# Antibody swaps against an Actinomycetes ACT domain-containing protein

The binder, an antibody Fv, covers a patch of strands and neighbouring loops on an ACT domain-containing protein from Actinomycetes. The strands offer alanines, an arginine and a tyrosine; one loop is small and polar, the other rich in glutamate. All structures here are predicted, and every verdict on binding is computed from them rather than measured.

Target: MPPPRVMILADASRTATVIEVRAHDRPGLLWRVGQALGSCGLQVRAAQVDTLGAEAVDVFYVVDEEGLPLEDPAALAAVREEVLAALR

Starting binder: VH: EVQLVQSGAEVKKPGESLKISCKGSGYDLTSYFISWVRQMPGKGLEWMGFIHLKRGKTNYAPSFQGQVTISADKSISTAYLQWSSLKASDTAMYYCARSDGKKKHYGFDSWGQGTLVTVSS VL: DIQMTQSPSSLSASVGDRVTITCRASQSVINMLAWYQQKPGKAPKLLIYAASNLQSGVPSRFSGSGSGTDFTLTISSLQPEDFATYYCQQDLSLPLTFGQGTKVEIK

The predicted pose of the binder on its target:
């Protein structure tokens, strides 16, 4: 089983930051990711939830408190690490 | 209750400039986008673009990029749609509409009454 | 761009009829779809947001369903004030795009 992966999908949306999560599908996965995103001050606009075998493949469209995507690379890196930590 | 009030109807000639306005009211404008929507006579709705009132960030539909300017004065909660040189094909009803960018949906939950722009030679 | 195609373009119905309007997106919009009602000479009015949620103040005879690419607006029992043009709109990606509209007329 590959380790969990979190990718920021650049250019996937001009209205949101798009985050792809691939991890072992398990109970509470969406809640854990949602909590990590919330701790970063982000709100989920939409989530496409899917599976590929035993792996969850979830795509989150998130915005900051003002309804805009994150563009700062340091902020994006922090979000990625927070979500990865929630998956471990 | 959010209300959007637009400036009055305009009758113009080709080549003239025009700036129409959309004034909003409400408690929290920090996450609001104001969109402009065109409806040509007898036709459907076309999204032209929007502006984030607080941050000033704009985005245009490709067919309107370079054809109009969307701007705002956040101190008076007002968005604007502006042409530098009107064409007869700009004759239409123009609506402003609000969405809240931090909600789970971006439906236009408040609309102005519309501004009819007539451009004739 | 995501193209939105409504069906039918127009329909005739009687008061009390169940009316169904469909909207198809050229690619998935997840659940980011709104429905609007527009009467002649008036601004559009939001009916349904996020595919299935009823906007405050909208009568419960209106409902929305669907996800991905296929969506439906249903009026369970058509009333005299429901004769109007209805538009769907995706709000997942820019440019925001509307369907071409469905005119509901009295039979």
């Amino acid at each position: 089983m590959p380790p969990p992966r979190v990718m920021i999908l650049a250019d996937a949306s001009r209205t949101a930051t798009v985050i792809e999560v691939r991890a072992h599908d398990r109970p509470g996965l969406l809640w854990r990711v949602g909590q990590a995103l919330g701790s970063c001050g982000l709100q989920v606009r939409a989530a496409q939830v899917d599976t590929l075998g035993a792996e969850a493949v979830d795509v989150f469209y998130v915005v900051d408190e003002e309804g805009l995507p994150l563009e700062d690379p340091a902020a994006l890196a922090a979000v990625r690490e927070e979500v990865l930590a929630a998956l471990r | 209750e959010v209300q959007l009030v637009q400036s009055g109807a305009e009758v113009k000639k080709p080549g003239e400039s025009l700036k129409i306005s959309c004034k909003g009211s409400g408690y929290d404008l920090t996450s609001y986008f104001i969109s402009w929507v065109r409806q040509m006579p007898g036709k459907g709705l076309e999204w032209m673009g929007f502006i984030h009132l607080k941050r000033g960030k704009t985005n245009y539909a490709p067919s309107f990029q370079g054809q109009v300017t969307i701007s705002a004065d956040k101190s008076i909660s007002t968005a604007y749609l502006q042409w530098s040189s009107l064409k007869a094909s700009d004759t239409a009803m123009y609506y402003c509409a609000r969405s809240d960018g931090k909600k789970k949906h971006y439906g236009f939950d408040s609309w102005g009454q519309g501004t009819l722009v007539t451009v004739s030679s | 761009d995501i193209q939105m195609t409504q069906s039918p373009s127009s329909l005739s119905a009687s008061v009390g009829d169940r009316v169904t309007i469909t909207c198809r997106a050229s690619q998935s919009v997840i659940n980011m779809l709104a429905w609007y009602q527009q009467k002649p000479g008036k601004a559009p009015k939001l009916l349904i947001y996020a595919a299935s949620n009823l906007q405050s103040g909208v009568p419960s005879r209106f409902s929305g369903s669907g996800s991905g690419t296929d969506f439906t607006l249903t009026i369970s029992s058509l009333q005299p004030e429901d004769f109007a043009t209805y538009y769907c709109q995706q709000d997942l990606s820019l440019p925001l795009t509307f369907g071409q509209g469905t005119k509901v007329e009295i039979k």

Binder residues carry H: (heavy chain) or L: (light chain), and target residues have no prefix. Numbering is sequential along each chain.

## Round 1: H:Gly107

The binder with alanine in place of H:Gly107 is predicted to match the running best, here the starting design. Neither residue at this CDR-H3 position holds a steady target contact, so the added methyl seems merely tolerated. Glycine stays.

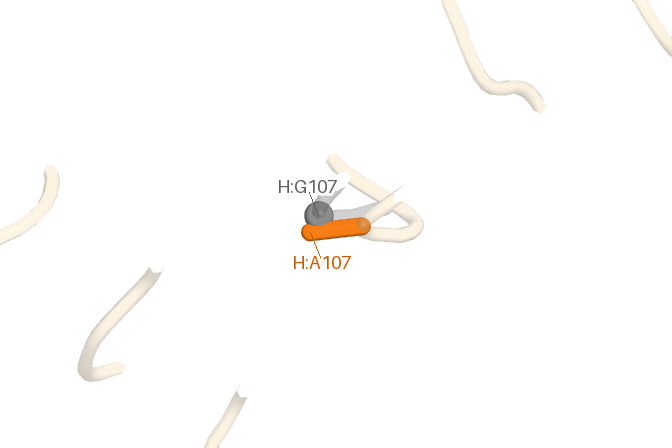
Alanine (orange) in place of H:Gly107 (gray), with no target residue, blue in other close-ups, near enough to draw. Here and below, any dashes link polar atoms that lie close in one sampled model; a bond that most other predictions lack is treated as absent in the text.

## Round 2: H:Arg55

Our model suggests that tyrosine in place of H:Arg55 severely hinders recognition of the target. In CDR-H2, arginine forms salt bridges with Asp64 and Glu66 and rests against Leu68. The variant cannot be placed reliably, plausibly because a neutral ring cannot replace that charge pairing. Arginine stays.

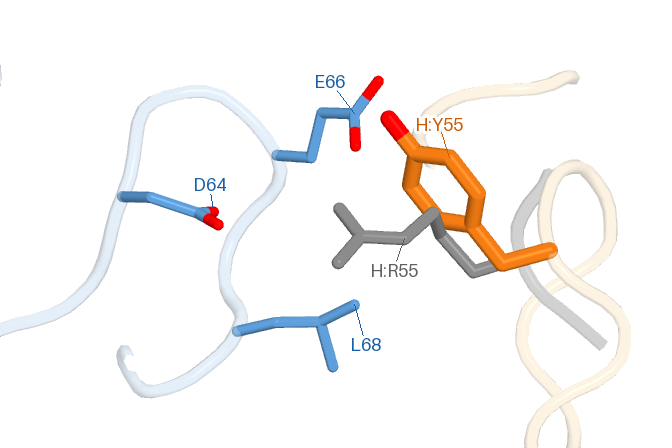
Tyrosine in place of H:Arg55, overlaid on the earlier pose, with Asp64, Glu66 and Leu68.

## Round 3: H:Lys54

Arginine in place of H:Lys54 is expected to leave the binder holding the target about as tightly. Both CDR-H2 side chains lie against Glu66 and form a salt bridge with it, suggesting that either positive group serves. Lysine stays.

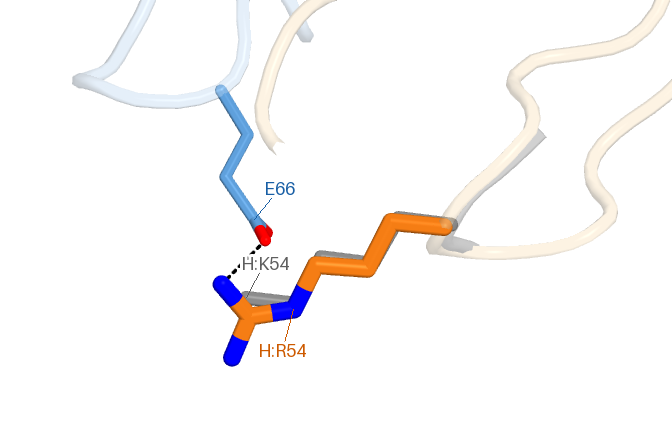
Arginine in place of H:Lys54, beside Glu66.

## Round 4: H:Phe50, H:Tyr106 and L:Asp91

The binder with tyrosine in place of H:Phe50 and leucine in place of both H:Tyr106 and L:Asp91 is predicted to fall far below the running best. Originally, H:Phe50 touches Thr15, H:Tyr106 packs against and hydrogen-bonds to Arg45, and the L:Asp91 backbone also bonds to Arg45. No dependable pose emerges, and no single swap can be blamed. All are dropped.

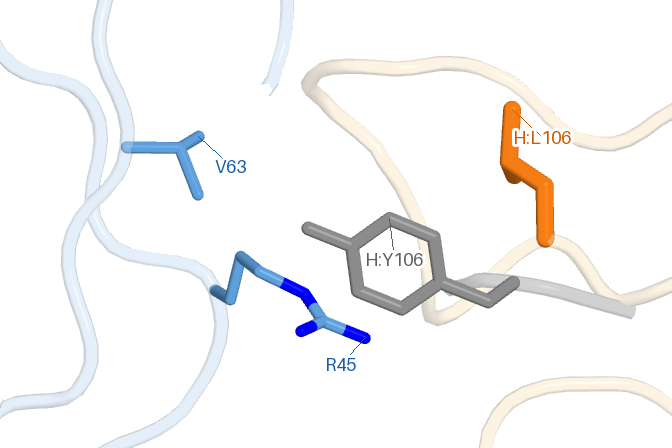
Leucine in place of H:Tyr106, overlaid on the earlier pose, with Arg45 and Val63.

## Round 5: H:Lys54, H:Asn59 and H:Lys102

Our model suggests that valine in place of H:Lys54, lysine in place of H:Asn59 and phenylalanine in place of H:Lys102 together greatly hinder recognition. The new pose is uncertain. Valine cannot keep the Glu66 salt bridge, the new lysine brings like charge near Arg14, and phenylalanine removes a positive charge near Asp64 and Glu65. Any of these could contribute, and none is kept.

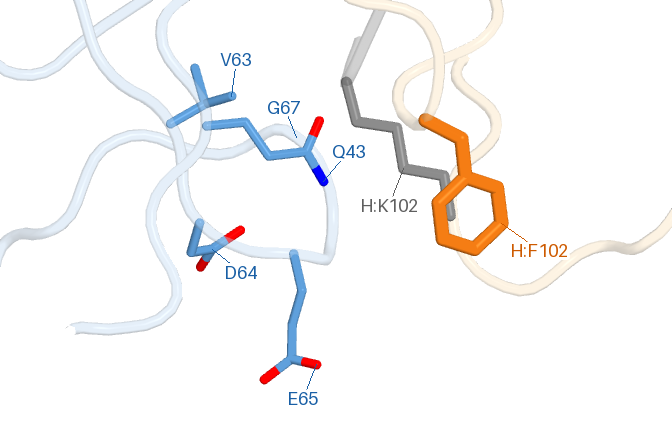
Phenylalanine in place of H:Lys102, with Gln43, Val63, Asp64, Glu65 and Gly67.

## Round 6: H:Phe50, H:His52 and H:Lys102

Threonine in place of both H:Phe50 and H:Lys102, with arginine in place of H:His52, leaves predicted binding much weaker. The CDR-H2 histidine hydrogen-bonds to the Glu66 backbone and sits against Leu68, a fit that longer arginine may not reproduce. Shrinking H:Phe50 may also cost the Thr15 contact, but the variant has no trustworthy pose to check. The set is discarded.

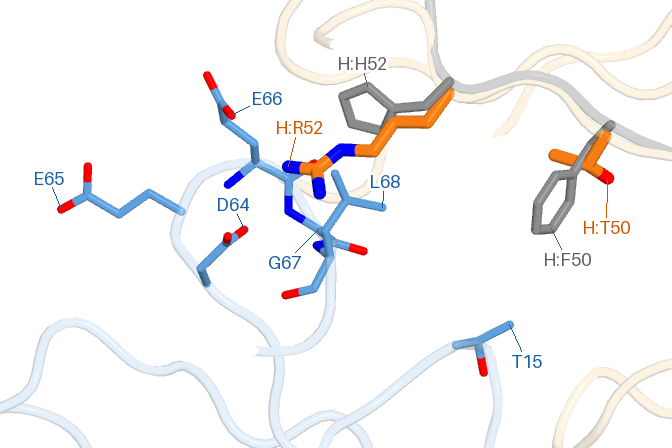
Arginine in place of H:His52 and threonine in place of H:Phe50, overlaid on the earlier pose, with Thr15 and Asp64 through Leu68.

## Round 7: H:Gly101, H:Tyr106 and L:Ser93

The binder with alanine in place of H:Gly101, leucine in place of H:Tyr106 and aspartate in place of L:Ser93 is predicted to outbind the running best. In CDR-L3, where serine has no lasting contact, aspartate packs against Ser13 and hydrogen-bonds to it and to the Arg14 backbone. Its carboxylate seems well suited to this loop's donors. In CDR-H3, leucine loses tyrosine's hydrogen bond to Arg45 but keeps the packing and reaches Thr15, while alanine only grazes the target.

Elsewhere, backbone hydrogen bonds form from H:Tyr60 to Arg14 and L:Leu92 to Thr15, and the one from L:Asp91 to Arg45 disappears. Credit cannot be divided, though the leucine shared with round 4 is evidently acceptable here. All three swaps carry forward.

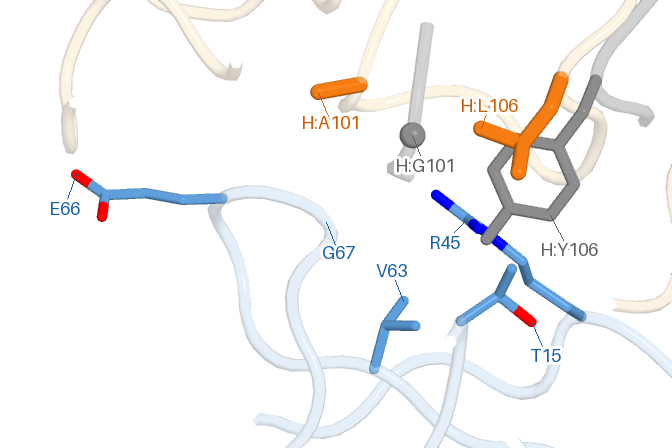
Leucine in place of H:Tyr106 and alanine in place of H:Gly101, with Thr15, Arg45, Val63, Glu66 and Gly67.

## Round 8: H:Leu53

Our model suggests that proline in place of H:Leu53 hardly affects recognition. Neither CDR-H2 residue engages the target steadily. H:Phe33 gains contact with Gly67, while H:Tyr60 loses its bond to Arg14. Leucine stays.

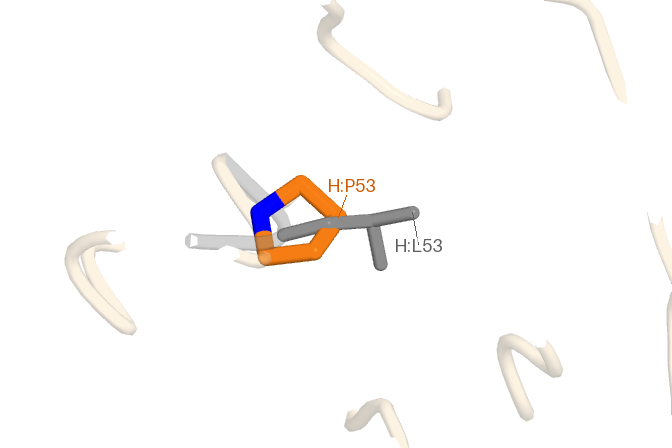
Proline in place of H:Leu53, with no target residue near enough to draw.

## Round 9: H:Phe33

Serine in place of H:Phe33 is expected to leave the binder holding far less tightly. The CDR-H1 ring lies against Leu68, whereas serine makes no stable contact. A small polar group probably leaves that hydrophobic side chain poorly covered. Phenylalanine stays.

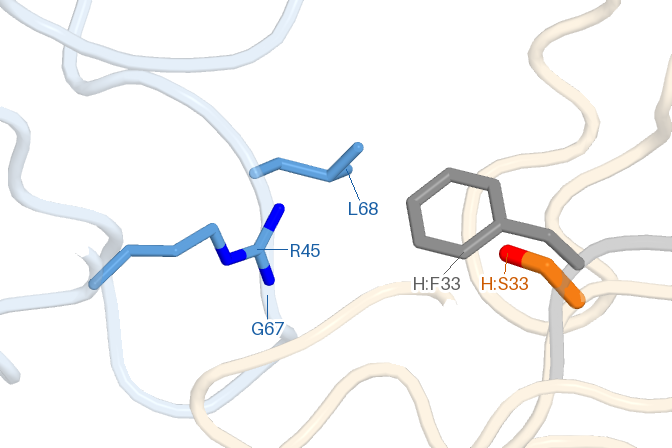
Serine in place of H:Phe33, with Arg45, Gly67 and Leu68.

## Round 10: H:Arg55, H:Asn59 and H:Lys102

The binder with threonine in place of H:Arg55, tyrosine in place of H:Asn59 and arginine in place of H:Lys102 is predicted to underperform the running best. Threonine loses the salt bridges to Asp64 and Glu66 and only brushes Leu68. Tyrosine, like asparagine, skims Arg14, and H:Arg102 adds a backbone hydrogen bond to Gln43. The missing bridges are a likely cause, consistent with round 2. Nothing is kept.

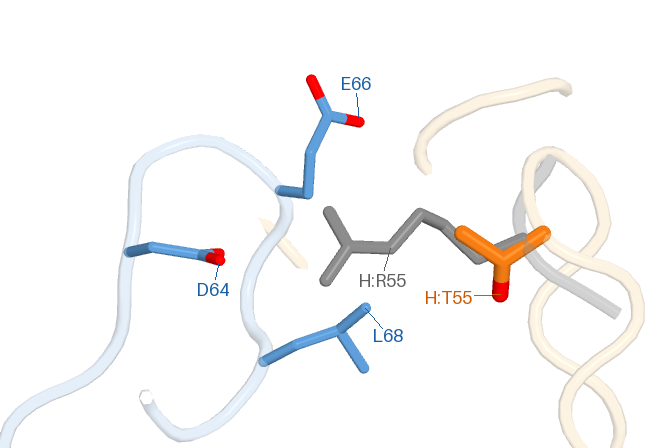
Threonine in place of H:Arg55, with Asp64, Glu66 and Leu68.

## Round 11: H:Thr58

Our model suggests that isoleucine in place of H:Thr58 enhances recognition of the target. Neither CDR-H2 residue touches the target consistently, so the contacts do not explain the gain. Isoleucine joins the running best.

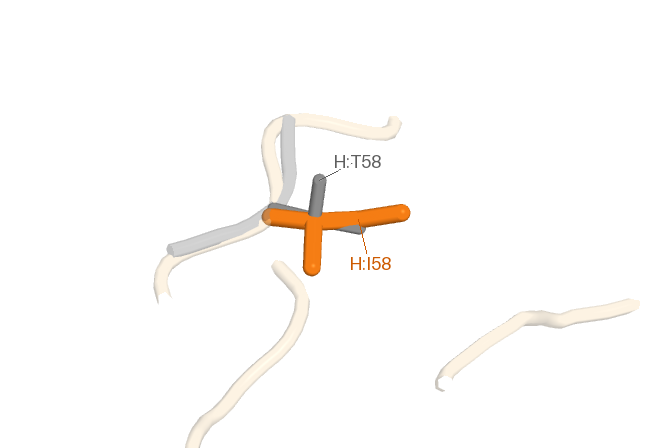
Isoleucine in place of H:Thr58, with no target residue near enough to draw.

## Round 12: L:Leu94

Serine in place of L:Leu94 leaves predicted binding tighter. Leucine in CDR-L3 leans on Arg14 and Thr15, and serine retains only Arg14. Thr15 loses contact with H:Leu106 but gains H:Phe50 packing and a hydrogen bond from L:Asp93, while H:Lys57 reaches Leu68. The smaller side chain may let its neighbours settle around the polar loop. Serine carries forward.

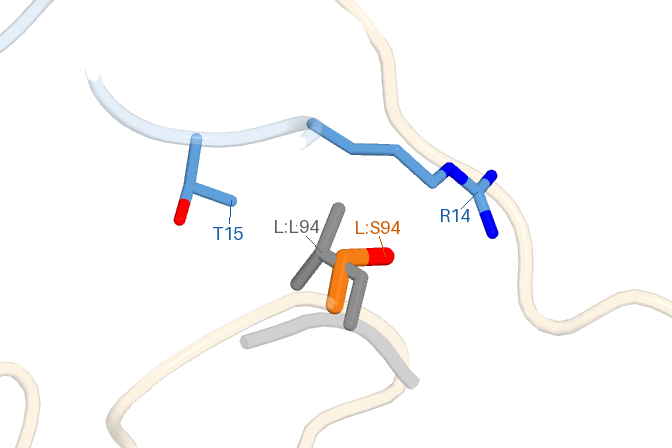
Serine in place of L:Leu94, with Arg14 and Thr15.

## Round 13: H:Asn59

The binder with aspartate in place of H:Asn59 is predicted to match the running best. A glancing CDR-H2 contact with Arg14 becomes packing and a salt bridge. The cost of stripping water from the charges may offset the attraction. Asparagine stays.

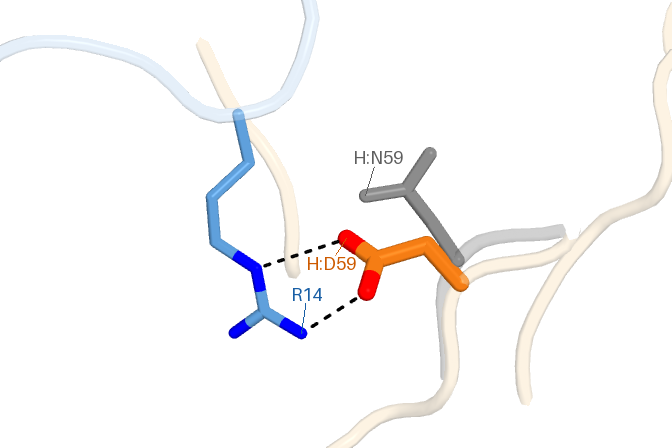
Aspartate in place of H:Asn59, beside Arg14.

## Round 14: H:Lys54, H:Arg55 and L:Asp93

Our model suggests that asparagine in place of H:Lys54, histidine in place of H:Arg55 and tyrosine in place of L:Asp93 together strongly hinder recognition. The salt bridges to Asp64 and Glu66 vanish, though histidine still meets Leu68. Tyrosine touches Ser13 and bonds to Tyr61, but gives up aspartate's hydrogen bonds along Ser13 to Thr15. Losses on both chains probably add up. The set is dropped.

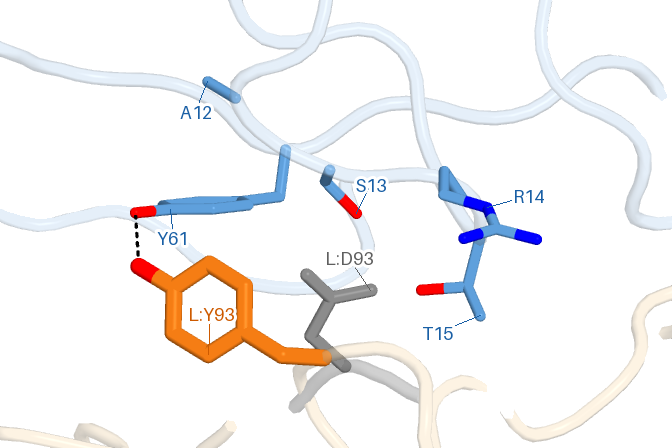
Tyrosine in place of L:Asp93, with Ala12 through Thr15 and Tyr61.

## Round 15: H:Lys57

Proline in place of H:Lys57 is expected to leave binding about as tight. This CDR-H2 position keeps its Leu68 contact and loses its salt bridge to Glu71, which therefore seems dispensable. The L:Leu92 backbone bond to Thr15 also goes. Lysine stays.

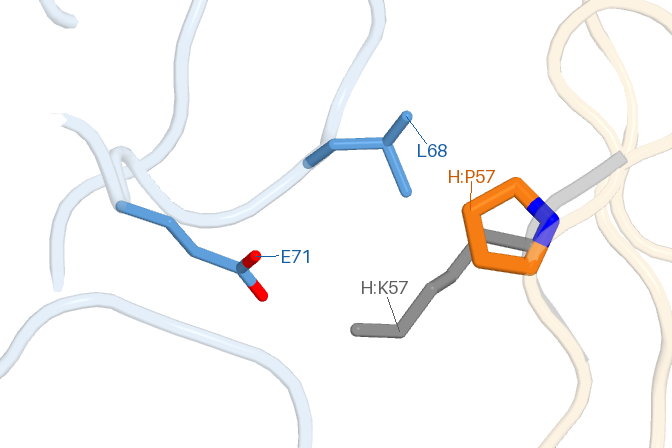
Proline in place of H:Lys57, with Leu68 and Glu71.

## Round 16: L:Asp93

The binder with tryptophan in place of L:Asp93 is predicted to underperform the running best. Hydrogen bonds to Ser13, Thr15 and the loop backbone give way to packing against Ala12 and Tyr61, and L:Ser94 loses Arg14. This lone swap suggests that polar pairing is worth more here than aromatic bulk. Aspartate stays.

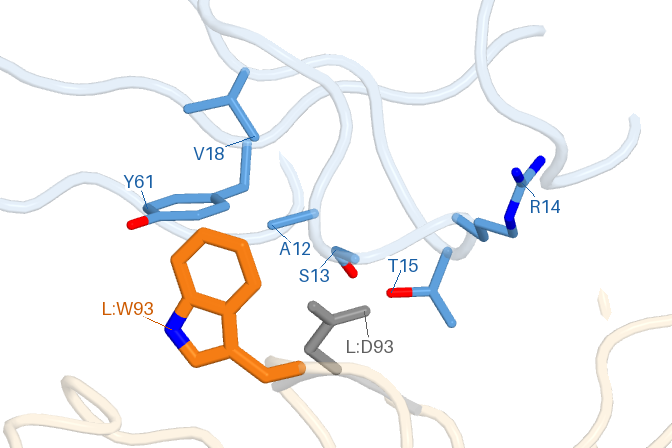
Tryptophan in place of L:Asp93, with Ala12 through Thr15, Val18 and Tyr61.

## Round 17: H:Lys104

Our model suggests that arginine in place of H:Lys104 makes little difference to recognition. The CDR-H3 lysine grazes Val44 and Arg45. Arginine adds a hydrogen bond to the Val44 backbone, perhaps only replacing one to water. Lysine stays.

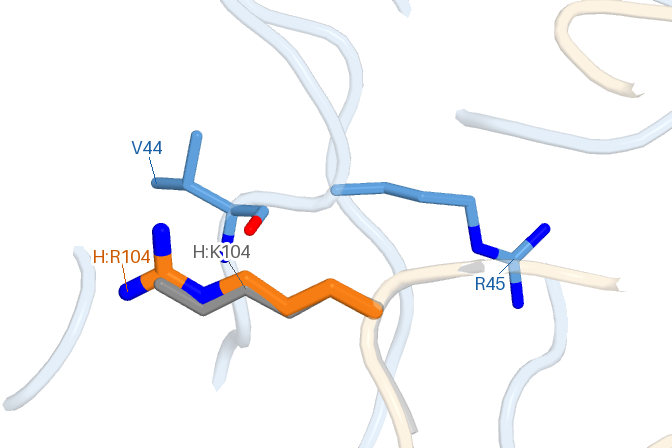
Arginine in place of H:Lys104, with Val44 and Arg45.

## Round 18: H:His52, H:Lys102 and H:Lys103

Tryptophan in place of H:His52, tyrosine in place of H:Lys102 and glutamine in place of H:Lys103 leave predicted binding far weaker. The variant finds no convincing pose. Both lysines make only faint contact, so suspicion falls on crowding where histidine meets Glu66 and Leu68. However, as in round 6, H:Lys102 changes too, leaving the cause unresolved. None is kept.

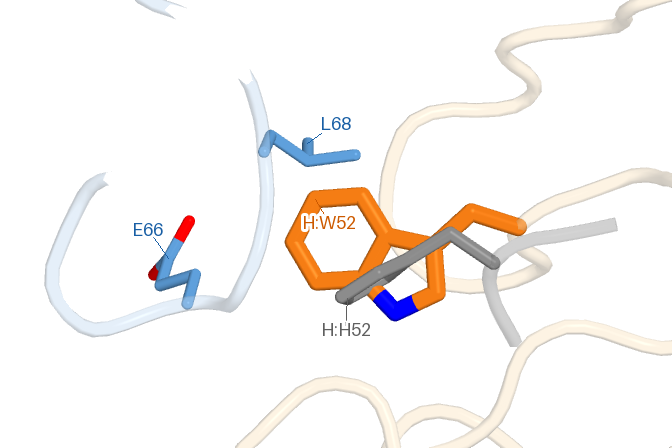
Tryptophan in place of H:His52, with Glu66 and Leu68.

## The resulting design

The overall best comes from round 12 and is predicted to bind far better than the start. It carries H:Ile58, H:Ala101, H:Leu106, L:Asp93 and L:Ser94.

Final binder: VH: EVQLVQSGAEVKKPGESLKISCKGSGYDLTSYFISWVRQMPGKGLEWMGFIHLKRGKINYAPSFQGQVTISADKSISTAYLQWSSLKASDTAMYYCARSDAKKKHLGFDSWGQGTLVTVSS VL: DIQMTQSPSSLSASVGDRVTITCRASQSVINMLAWYQQKPGKAPKLLIYAASNLQSGVPSRFSGSGSGTDFTLTISSLQPEDFATYYCQQDLDSPLTFGQGTKVEIK

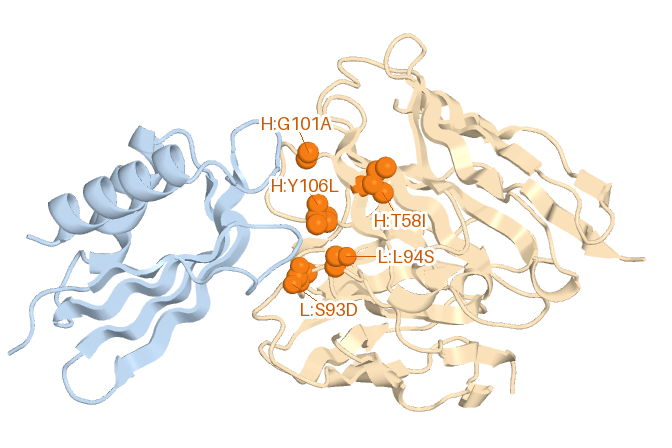
The whole final complex, target pale blue and binder pale orange, with side chains that differ from the start as orange spheres.

## What this target wants

At the acidic loop, the predictions favor positive side chains facing Asp64 and Glu66: H:Arg55, with lysine or arginine at H:54. They favor the H:Phe33 ring against Leu68 and, less certainly, the compact H:His52 beside it.

At the polar loop, they favor a short hydrogen-bond acceptor, L:Asp93, next to a small residue, L:Ser94. Hydrophobic H:Leu106, L:Ile30, L:Met32 and L:Leu92 cover the strands, although none is tested alone. H:Ile58 is favored without a steady contact.

The predictions disfavor removing the charge at H:55, replacing the H:33 ring with a small polar group, or putting a bulky aromatic at L:93. Extra polar contacts from H:59 or H:104 bring no clear computed benefit.